The binder covers a mixed surface on a glutaredoxin domain-containing protein from Archaea. At its center is a loop bearing a phenylalanine, next to a helix that presents leucine and methionine. A glutamate lies on one flank, and an arginine and a lysine lie on the other.

Target sequence: MRRRTMSIEIELFKTSECPKCEKVLKLIKQIGAECTIRNISEDPEAETDALMLNIFSAPALKKGDTLLRVKDIFPGGTLDEKKVKEFFSK

Starting binder, a 68-residue minibinder: SKSKEDQVKEILKKELAKGDPDALAKELKEVLPDEDEADLDEYFAKMELSLKEKKILMRAIRKIFKNQ

Here is the predicted structure of the unmutated complex.
Amino acid sequence: MRRRTMSIEIELFKTSECPKCEKVLKLIKQIGAECTIRNISEDPEAETDALMLNIFSAPALKKGDTLLRVKDIFPGGTLDEKKVKEFFSK
Amino acid sequence: SKSKEDQVKEILKKELAKGDPDALAKELKEVLPDEDEADLDEYFAKMELSLKEKKILMRAIRKIFKNQ
Repeated sequence: MRRRTMSIEIELFKTSECPKCEKVLKLIKQIGAECTIRNISEDPEAETDALMLNIFSAPALKKGDTLLRVKDIFPGGTLDEKKVKEFFSK
Repeated sequence: SKSKEDQVKEILKKELAKGDPDALAKELKEVLPDEDEADLDEYFAKMELSLKEKKILMRAIRKIFKNQ
């Protein structure tokens, strides 16, 4: 028998010099969660995936077919911690 | 006189054809920073840009918000 519930892949699309991305990463660490890093600045495949998803601004969080964009994560420029925590719990 | 949306479209038309993210970033920065809380992803998605054009735009946006 094999259970892989911890294998749910949540991806963080980021750029290399991104203070907002660092705020999200700090929150993810604080809640004890993990995500796969997709660095658009350093990984051409990450850049291509972001282009196909119309991600023009970092950060963005992707879980399967669900995507939180910078406006969803930082409404009005302020990190919505509740929304991000909820994204990782579902 | 032109709206800021029309100014952005003209900048994109001019600079995307040249393929120069630095020039594009310089011009867009003068227009975009005044549109607080704009949904840039949705705004640019509506412009029906090719993948090549999106790439240039994405790189320009990174330069505009380098320390954001």

All structures here are models, and every stated effect on binding comes from computation, not from experiment.

The starting binder meets the target mainly through its third and fourth helices. Binder F44, K54, L57 and I61 gather around target F56. Binder D41 bonds to the backbone of that loop and pairs with target R69, while binder K55 and R59 face target E47. Each variant is built on, and compared with, the best design so far.

## Variant 1: D6E+E48K

Binder D6, in the first helix, and E48, in a loop, have no lasting contact with the target. Lengthening one and reversing the charge of the other is predicted to be harmless, though no gain. Neither new side chain engages the target, which probably explains the indifference. The starting design stays in place.

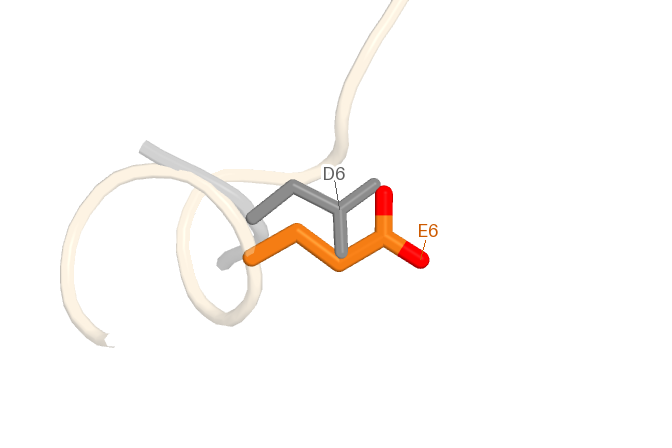
D6E, with the old binder overlaid on the new pose and no target residue near enough to draw; close-ups show the old side chain in gray, the new in orange and target residues in blue. Throughout, dashed lines are the polar contacts of just the one model drawn; the description keeps to bonds found in a majority of the models.

## Variant 2: N67D

Binder N67, near the C-terminus, only grazes target E17 and P19. With aspartate there, predicted affinity is about the same. The faint contacts disappear, so they seem to contribute little, and the substitution is not kept.

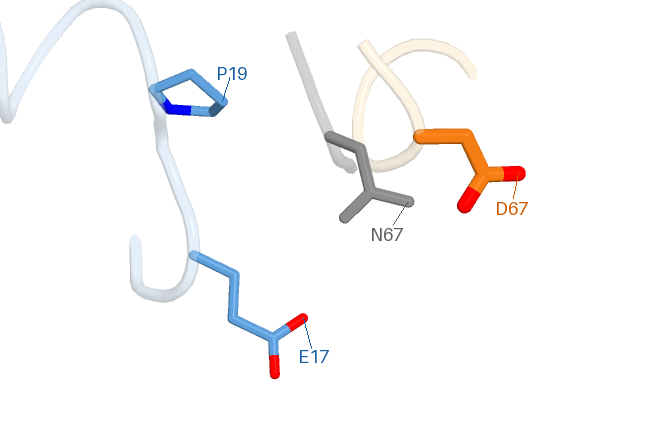
N67D, shown with target E17 and P19.

## Variant 3: D41Y+K54W

Binder D41, in helix 3, lies against target I55 and R69, forms a salt bridge with R69 and hydrogen-bonds to the backbone of target F56 and S57. Binder K54, in helix 4, hydrogen-bonds to target N54 and rests on F56. Making both aromatic is predicted to be very harmful. The model no longer places the binder with confidence. Bulky rings would struggle to reproduce these polar contacts, but either substitution could be responsible.

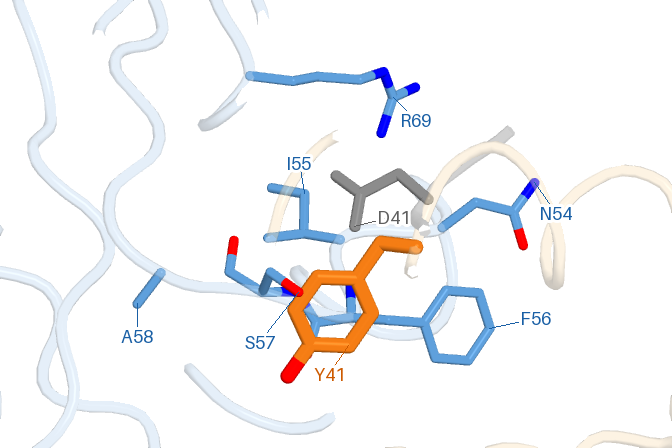
D41Y, with the variant overlaid on the earlier design's pose, beside target N54, I55, F56, S57, A58 and R69.

## Variant 4: D41L+I61V

Leucine replaces binder D41, the partner of target R69 and the loop backbone, while valine shortens binder I61, which touches target F56. Predicted affinity is far lower, and no reliable pose emerges. Leucine is roughly aspartate's shape but can neither accept hydrogen bonds nor balance an arginine. That makes it the likelier cause, although the smaller residue at 61 may contribute.

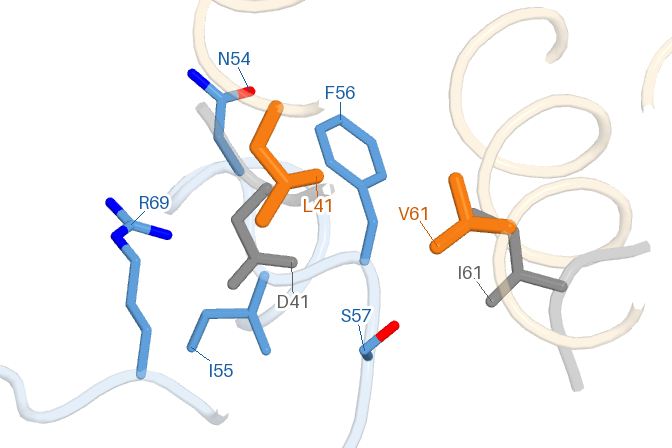
D41L+I61V, shown with target N54, I55, F56, S57 and R69.

## Variant 5: L51Y

Binder L51, in helix 4, sits against the target's own L51. Tyrosine here is predicted to be harmless. It keeps that contact and adds a hydrogen bond to target T48, with no net benefit, perhaps because an exposed hydroxyl bonds to water about as well. Leucine stays.

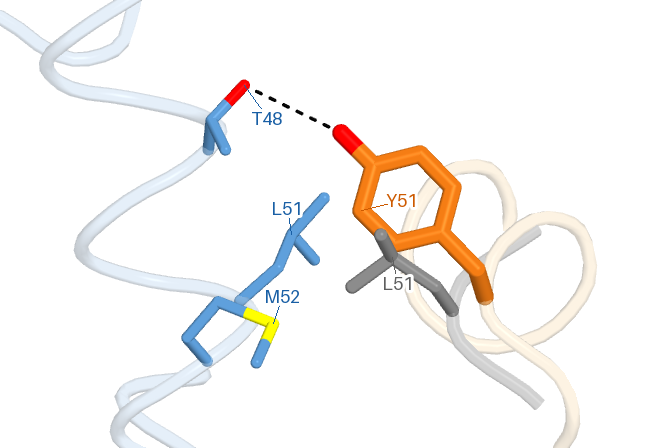
L51Y, shown with target T48, L51 and M52.

## Variant 6: K55R+K66A

Binder K55, in helix 4, lies along target E47 and L51, and binder K66, in the terminal loop, forms a salt bridge with target E17. Together the substitutions are predicted to be helpful, and this becomes the best design so far.

R55 keeps the lysine's contacts and adds a salt bridge to target E47 and a hydrogen bond to T48. A66 gives up the link to target E17, and binder D41 now also touches target N54. Arginine's longer reach and broad guanidinium group plausibly account for the gain, but this pair alone cannot establish that.

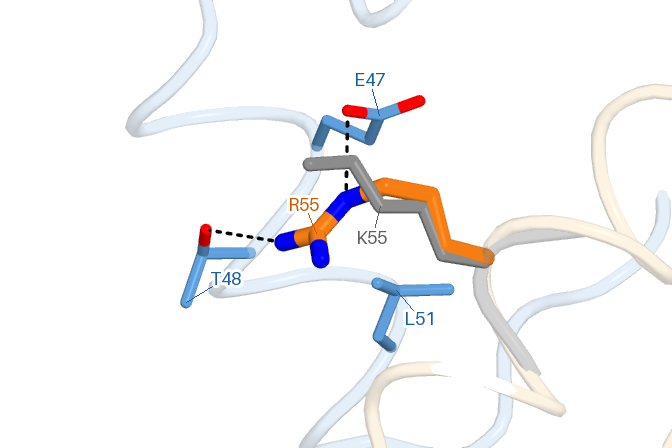
K55R, shown with target E47, T48 and L51.

## Variant 7: L57F+M58Q

Both positions are in binder helix 4, where L57 touches target F56 and M58 covers target A50 and L51. The combination lowers predicted affinity and is dropped. F57 still meets target F56, while Q58 contacts target L51 and F56 and hydrogen-bonds to the backbone of I55. A polar amide may suit this greasy patch less well than methionine, or the added ring may crowd it. Farther away, binder E35 and D36 lose their salt bridges to target K20.

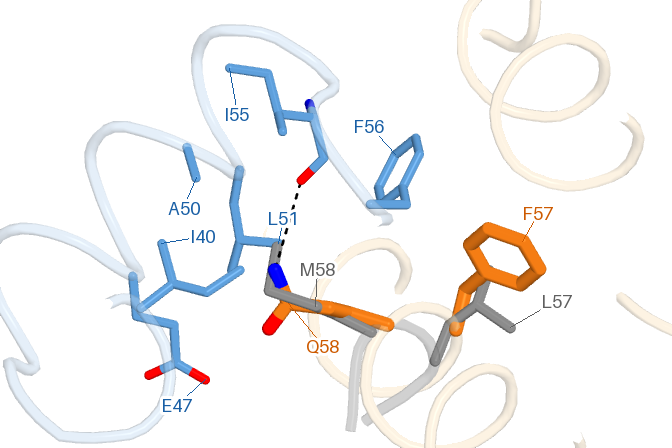
L57F+M58Q, shown with target I40, E47, A50, L51, I55 and F56.

## Variant 8: D41L+L57E

Binder D41, still bonded to target R69 and the loop backbone, becomes leucine, and binder L57, beside target F56, becomes glutamate. The pair is predicted to be severely harmful, leaving the binder's placement uncertain. It removes a charge from a polar site and puts one against an aromatic ring. Every variant lacking D41 loses its pose, which points to that residue, though each also carries a second substitution.

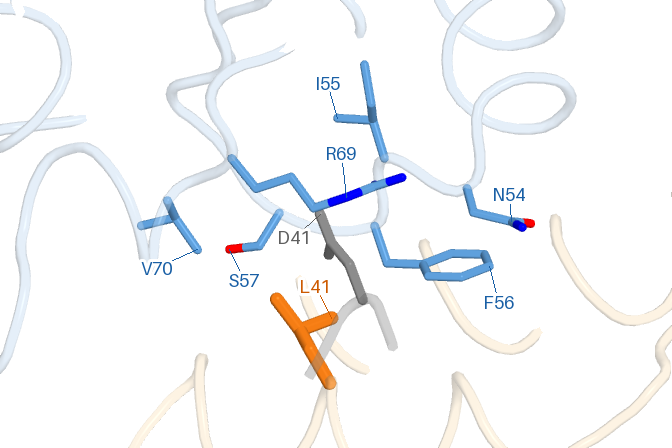
D41L, shown with target N54, I55, F56, S57, R69 and V70.

## Variant 9: S3E

Binder S3 is near the N-terminus and makes no persistent contact with the target. Glutamate leaves predicted affinity essentially unchanged. It too stays clear of the target, so its charge presumably has nothing to act on, and it is not carried forward.

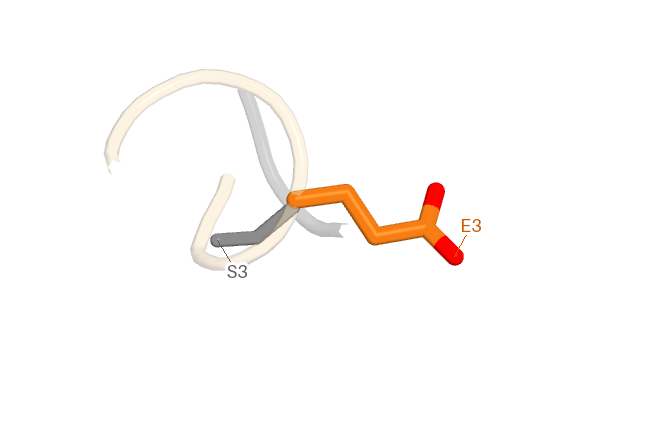
S3E, with no target residue close enough to draw.

## Variant 10: D36H+D39Y

Binder D36, in the loop before helix 3, pairs with target K20 and touches G77. Binder D39, in that helix, forms a salt bridge with target K71. Replacing both acids is predicted to be harmful. Neither H36 nor Y39 holds a target contact, and binder E37 takes over the pairing with K20 as E35 loses it. Less negative charge facing the target's lysines is a reasonable explanation, without singling out either position.

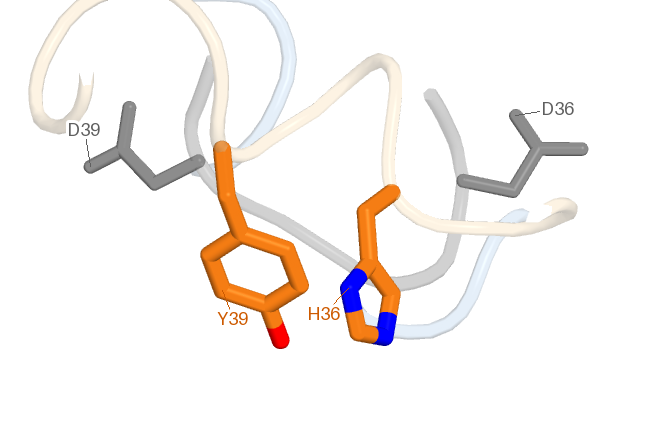
D36H+D39Y, with the old binder overlaid on the new pose and no target residue close enough to draw.

## Variant 11: F44H

Binder F44, in helix 3, rests against target F56. With histidine in its place, predicted affinity is much lower. H44 still reaches F56, but its ring is smaller and far more polar, and is probably a poor member of the hydrophobic cluster around that residue. Binder E35 also loses its links to target K20 and S57.

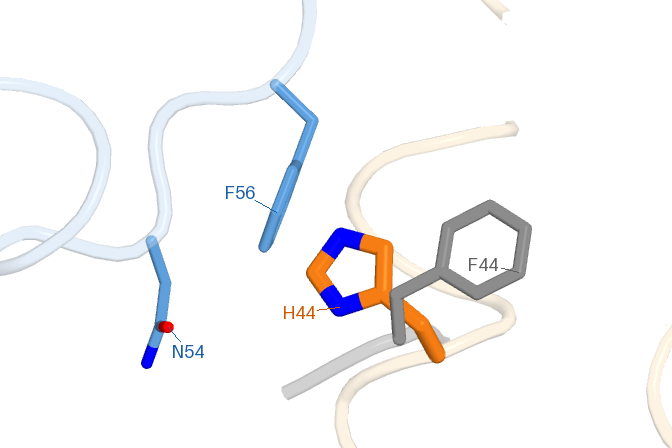
F44H, shown with target N54 and F56.

## Variant 12: F44M+R59K

Methionine replaces binder F44 beside target F56, and lysine replaces binder R59, the helix 4 residue that forms a salt bridge with target E47. This pair is predicted to be harmless but brings no improvement, so it is not kept. M44 maintains the contact with F56, while K59 lets go of the target. Unless the two effects cancel, position 44 seems to need hydrophobic bulk more than a ring, and the bridge from 59 looks dispensable.

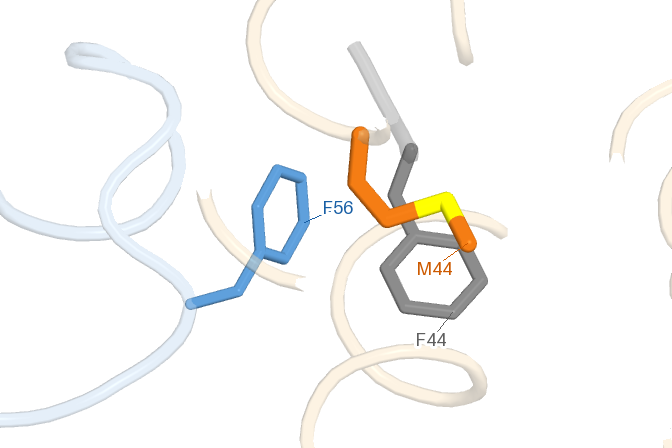
F44M, shown with target F56.

## Variant 13: K46Q

Binder K46 lies in the loop between helices 3 and 4, with no stable target contact. Glutamine is predicted to be helpful, and the variant becomes the best design so far.

Q46 does not touch the target either. Elsewhere, binder E37 replaces E35 as the hydrogen-bond partner of target S57, binder A38 meets target V70, and the bridges from E35 and D36 to target K20 are lost. The same shift occurs in variants 7 and 12 without a gain, so the contacts do not explain this result. Removing a positive charge on the side facing target R69 and K71 is one possible reason.

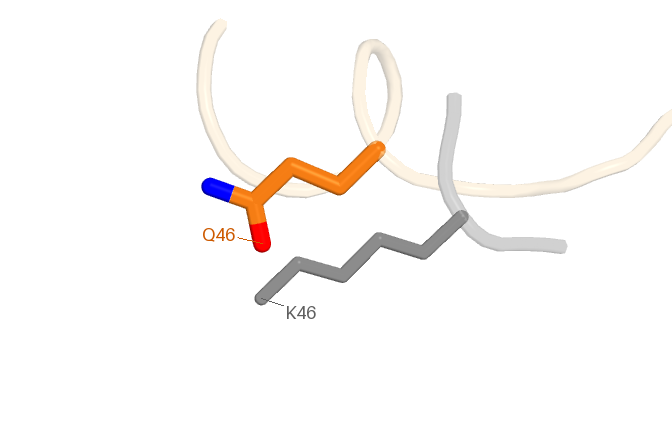
K46Q, with no target residue close enough to draw.

## Variant 14: L51V

Valine shortens binder L51, which leans on target L51. Predicted affinity falls, and leucine is retained. V51 only brushes target L51 and M52. Since tyrosine is tolerated here, the position appears to need enough length to reach the target helix. Valine's weaker preference for helices may also count.

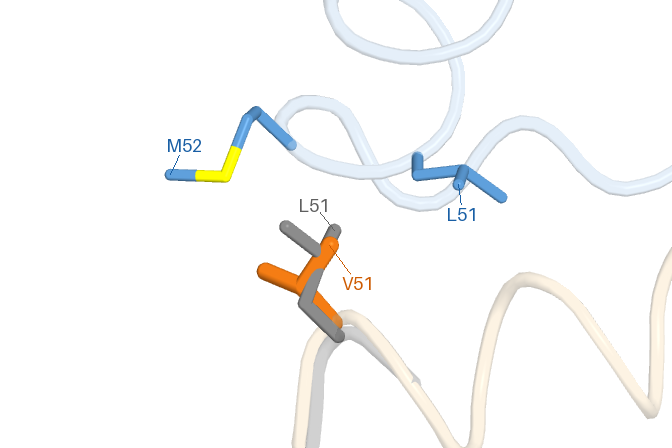
L51V, shown with target L51 and M52.

## Variant 15: A45I

Binder A45, just after helix 3, makes only glancing contact with target N54, F56 and R69. Isoleucine is predicted to be very harmful. It presses on target N54, while binder D41 moves from target S57 and V70 toward I55 and R69, and binder E37 loses its hydrogen bond to S57. The branched side chain probably acts as a wedge, disturbing helix 3 where it closely approaches the target.

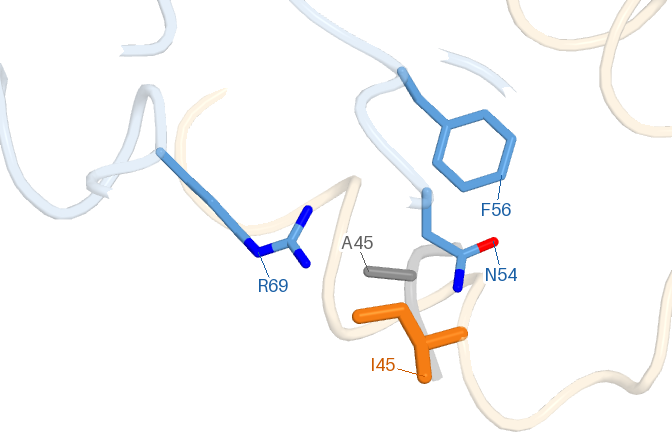
A45I, shown with target N54, F56 and R69.

## Variant 16: L49E

Binder L49, in the loop leading into helix 4, is at the very edge of contact with target F56. Glutamate raises predicted affinity, giving a new best design so far.

E49 itself has no sustained target contact. However, binder A45 and M47 gain backbone hydrogen bonds to target N54, A45 settles against target R69, and the bridge from binder R59 to target E47 disappears. The benefit seems indirect: a side chain that favors water may let the loop lie more closely along the target.

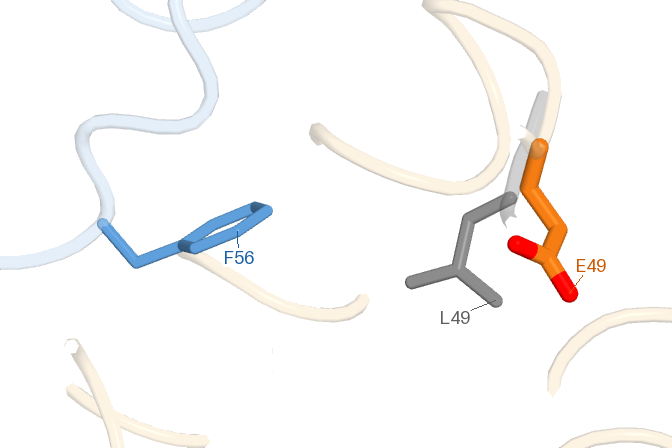
L49E, shown with target F56.

## Variant 17: M47F

Binder M47, in the same loop, touches target F56 and makes a backbone hydrogen bond to N54. Phenylalanine here is predicted to be strongly harmful. F47 keeps neither contact, and binder E37 and D41 lose contacts with target S57. The rigid ring probably cannot fit where flexible methionine does, and so displaces the loop.

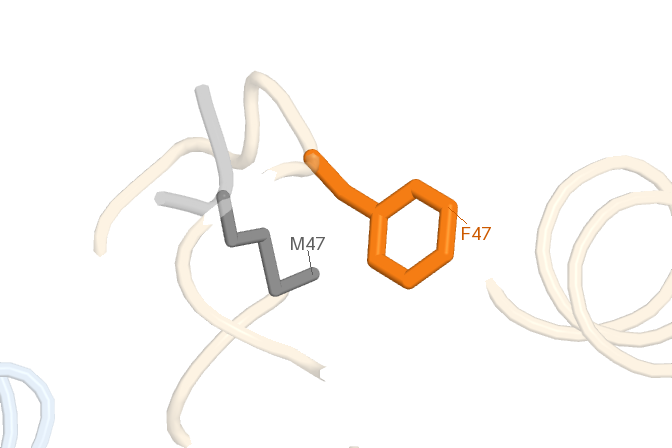
M47F, with the old binder overlaid on the new pose and no target residue close enough to draw.

## Variant 18: R55K

Binder R55 lies along target E47 and L51 and forms a salt bridge with E47. Returning it to lysine makes predicted affinity far lower. K55 touches the same residues but does not form the bridge, and across the interface binder D39 loses its bridge to target K71. This single substitution shows that arginine matters in the current design, and suggests it drives the gain in variant 6. Positive charge alone is apparently not enough.

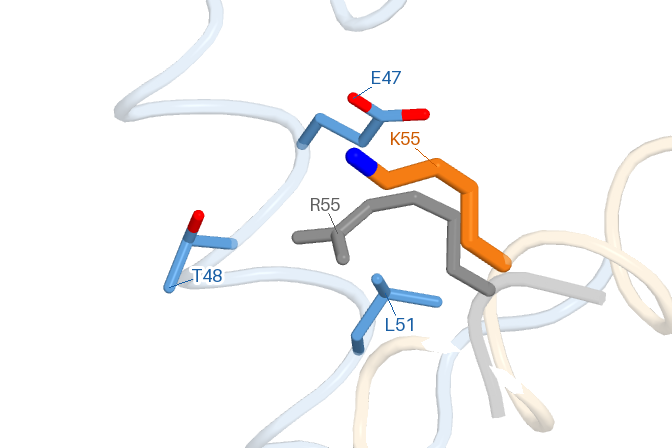
R55K, shown with target E47, T48 and L51.

## Variant 19: E42R

Binder E42, in helix 3, contacts target K71 and forms a salt bridge with it. Reversing the charge is predicted to do major harm. R42 still touches K71, but the bridge is gone, as are the bridge from binder D39 to K71 and the hydrogen bonds from binder D41 to the backbone of target F56 and S57. Repulsion from the target's basic patch likely unseats this part of the helix.

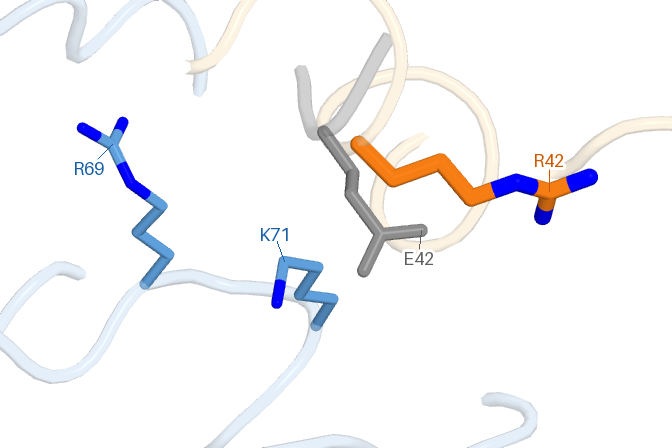
E42R, shown with target R69 and K71.

## The final design

The best design overall is variant 16, which carries K46Q+L49E+K55R+K66A. Its predicted affinity is far higher than that of the starting binder, and its interface is modelled with confidence.

Final sequence: SKSKEDQVKEILKKELAKGDPDALAKELKEVLPDEDEADLDEYFAQMEESLKEKRILMRAIRKIFANQ

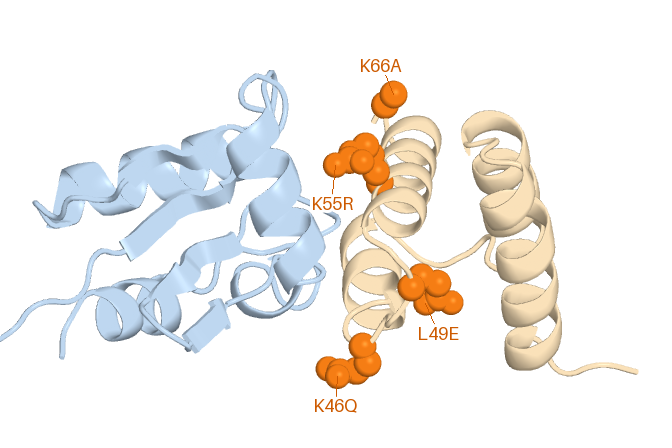
The whole final complex, with the target in pale blue, the binder in pale orange and the side chains that differ from the start as orange spheres.

## What this target wants

The predictions favor a hydrophobic surround for target F56, supplied by binder F44, M47, L57, M58 and I61, along with K54. Position 44 appears to accept methionine but not histidine, and 47 does better with methionine than phenylalanine. Evidence for 54, 57, 58 and 61 comes only from paired substitutions, none of which improves on the original residues. Against target L51 and M52, binder position 51 needs the reach of leucine or tyrosine.

On the basic flank, the predictions favor an acidic binder helix 3: D41 for target R69 and the backbone of F56 and S57, and E42, probably with D39, for target K71. On the acidic flank, they favor arginine at binder 55 to pair with target E47. The bridges from binder 59 and 66 appear expendable.

Between the helices, the models prefer small alanine at binder 45 and polar Q46 and E49 pointing clear of the target, with the loop's backbone bonded to target N54. The changes to avoid, on these predictions, are losing the acid at binder 41, positive charge at 42, bulk at 45, a rigid ring at 47, a short side chain at 51 and lysine at 55.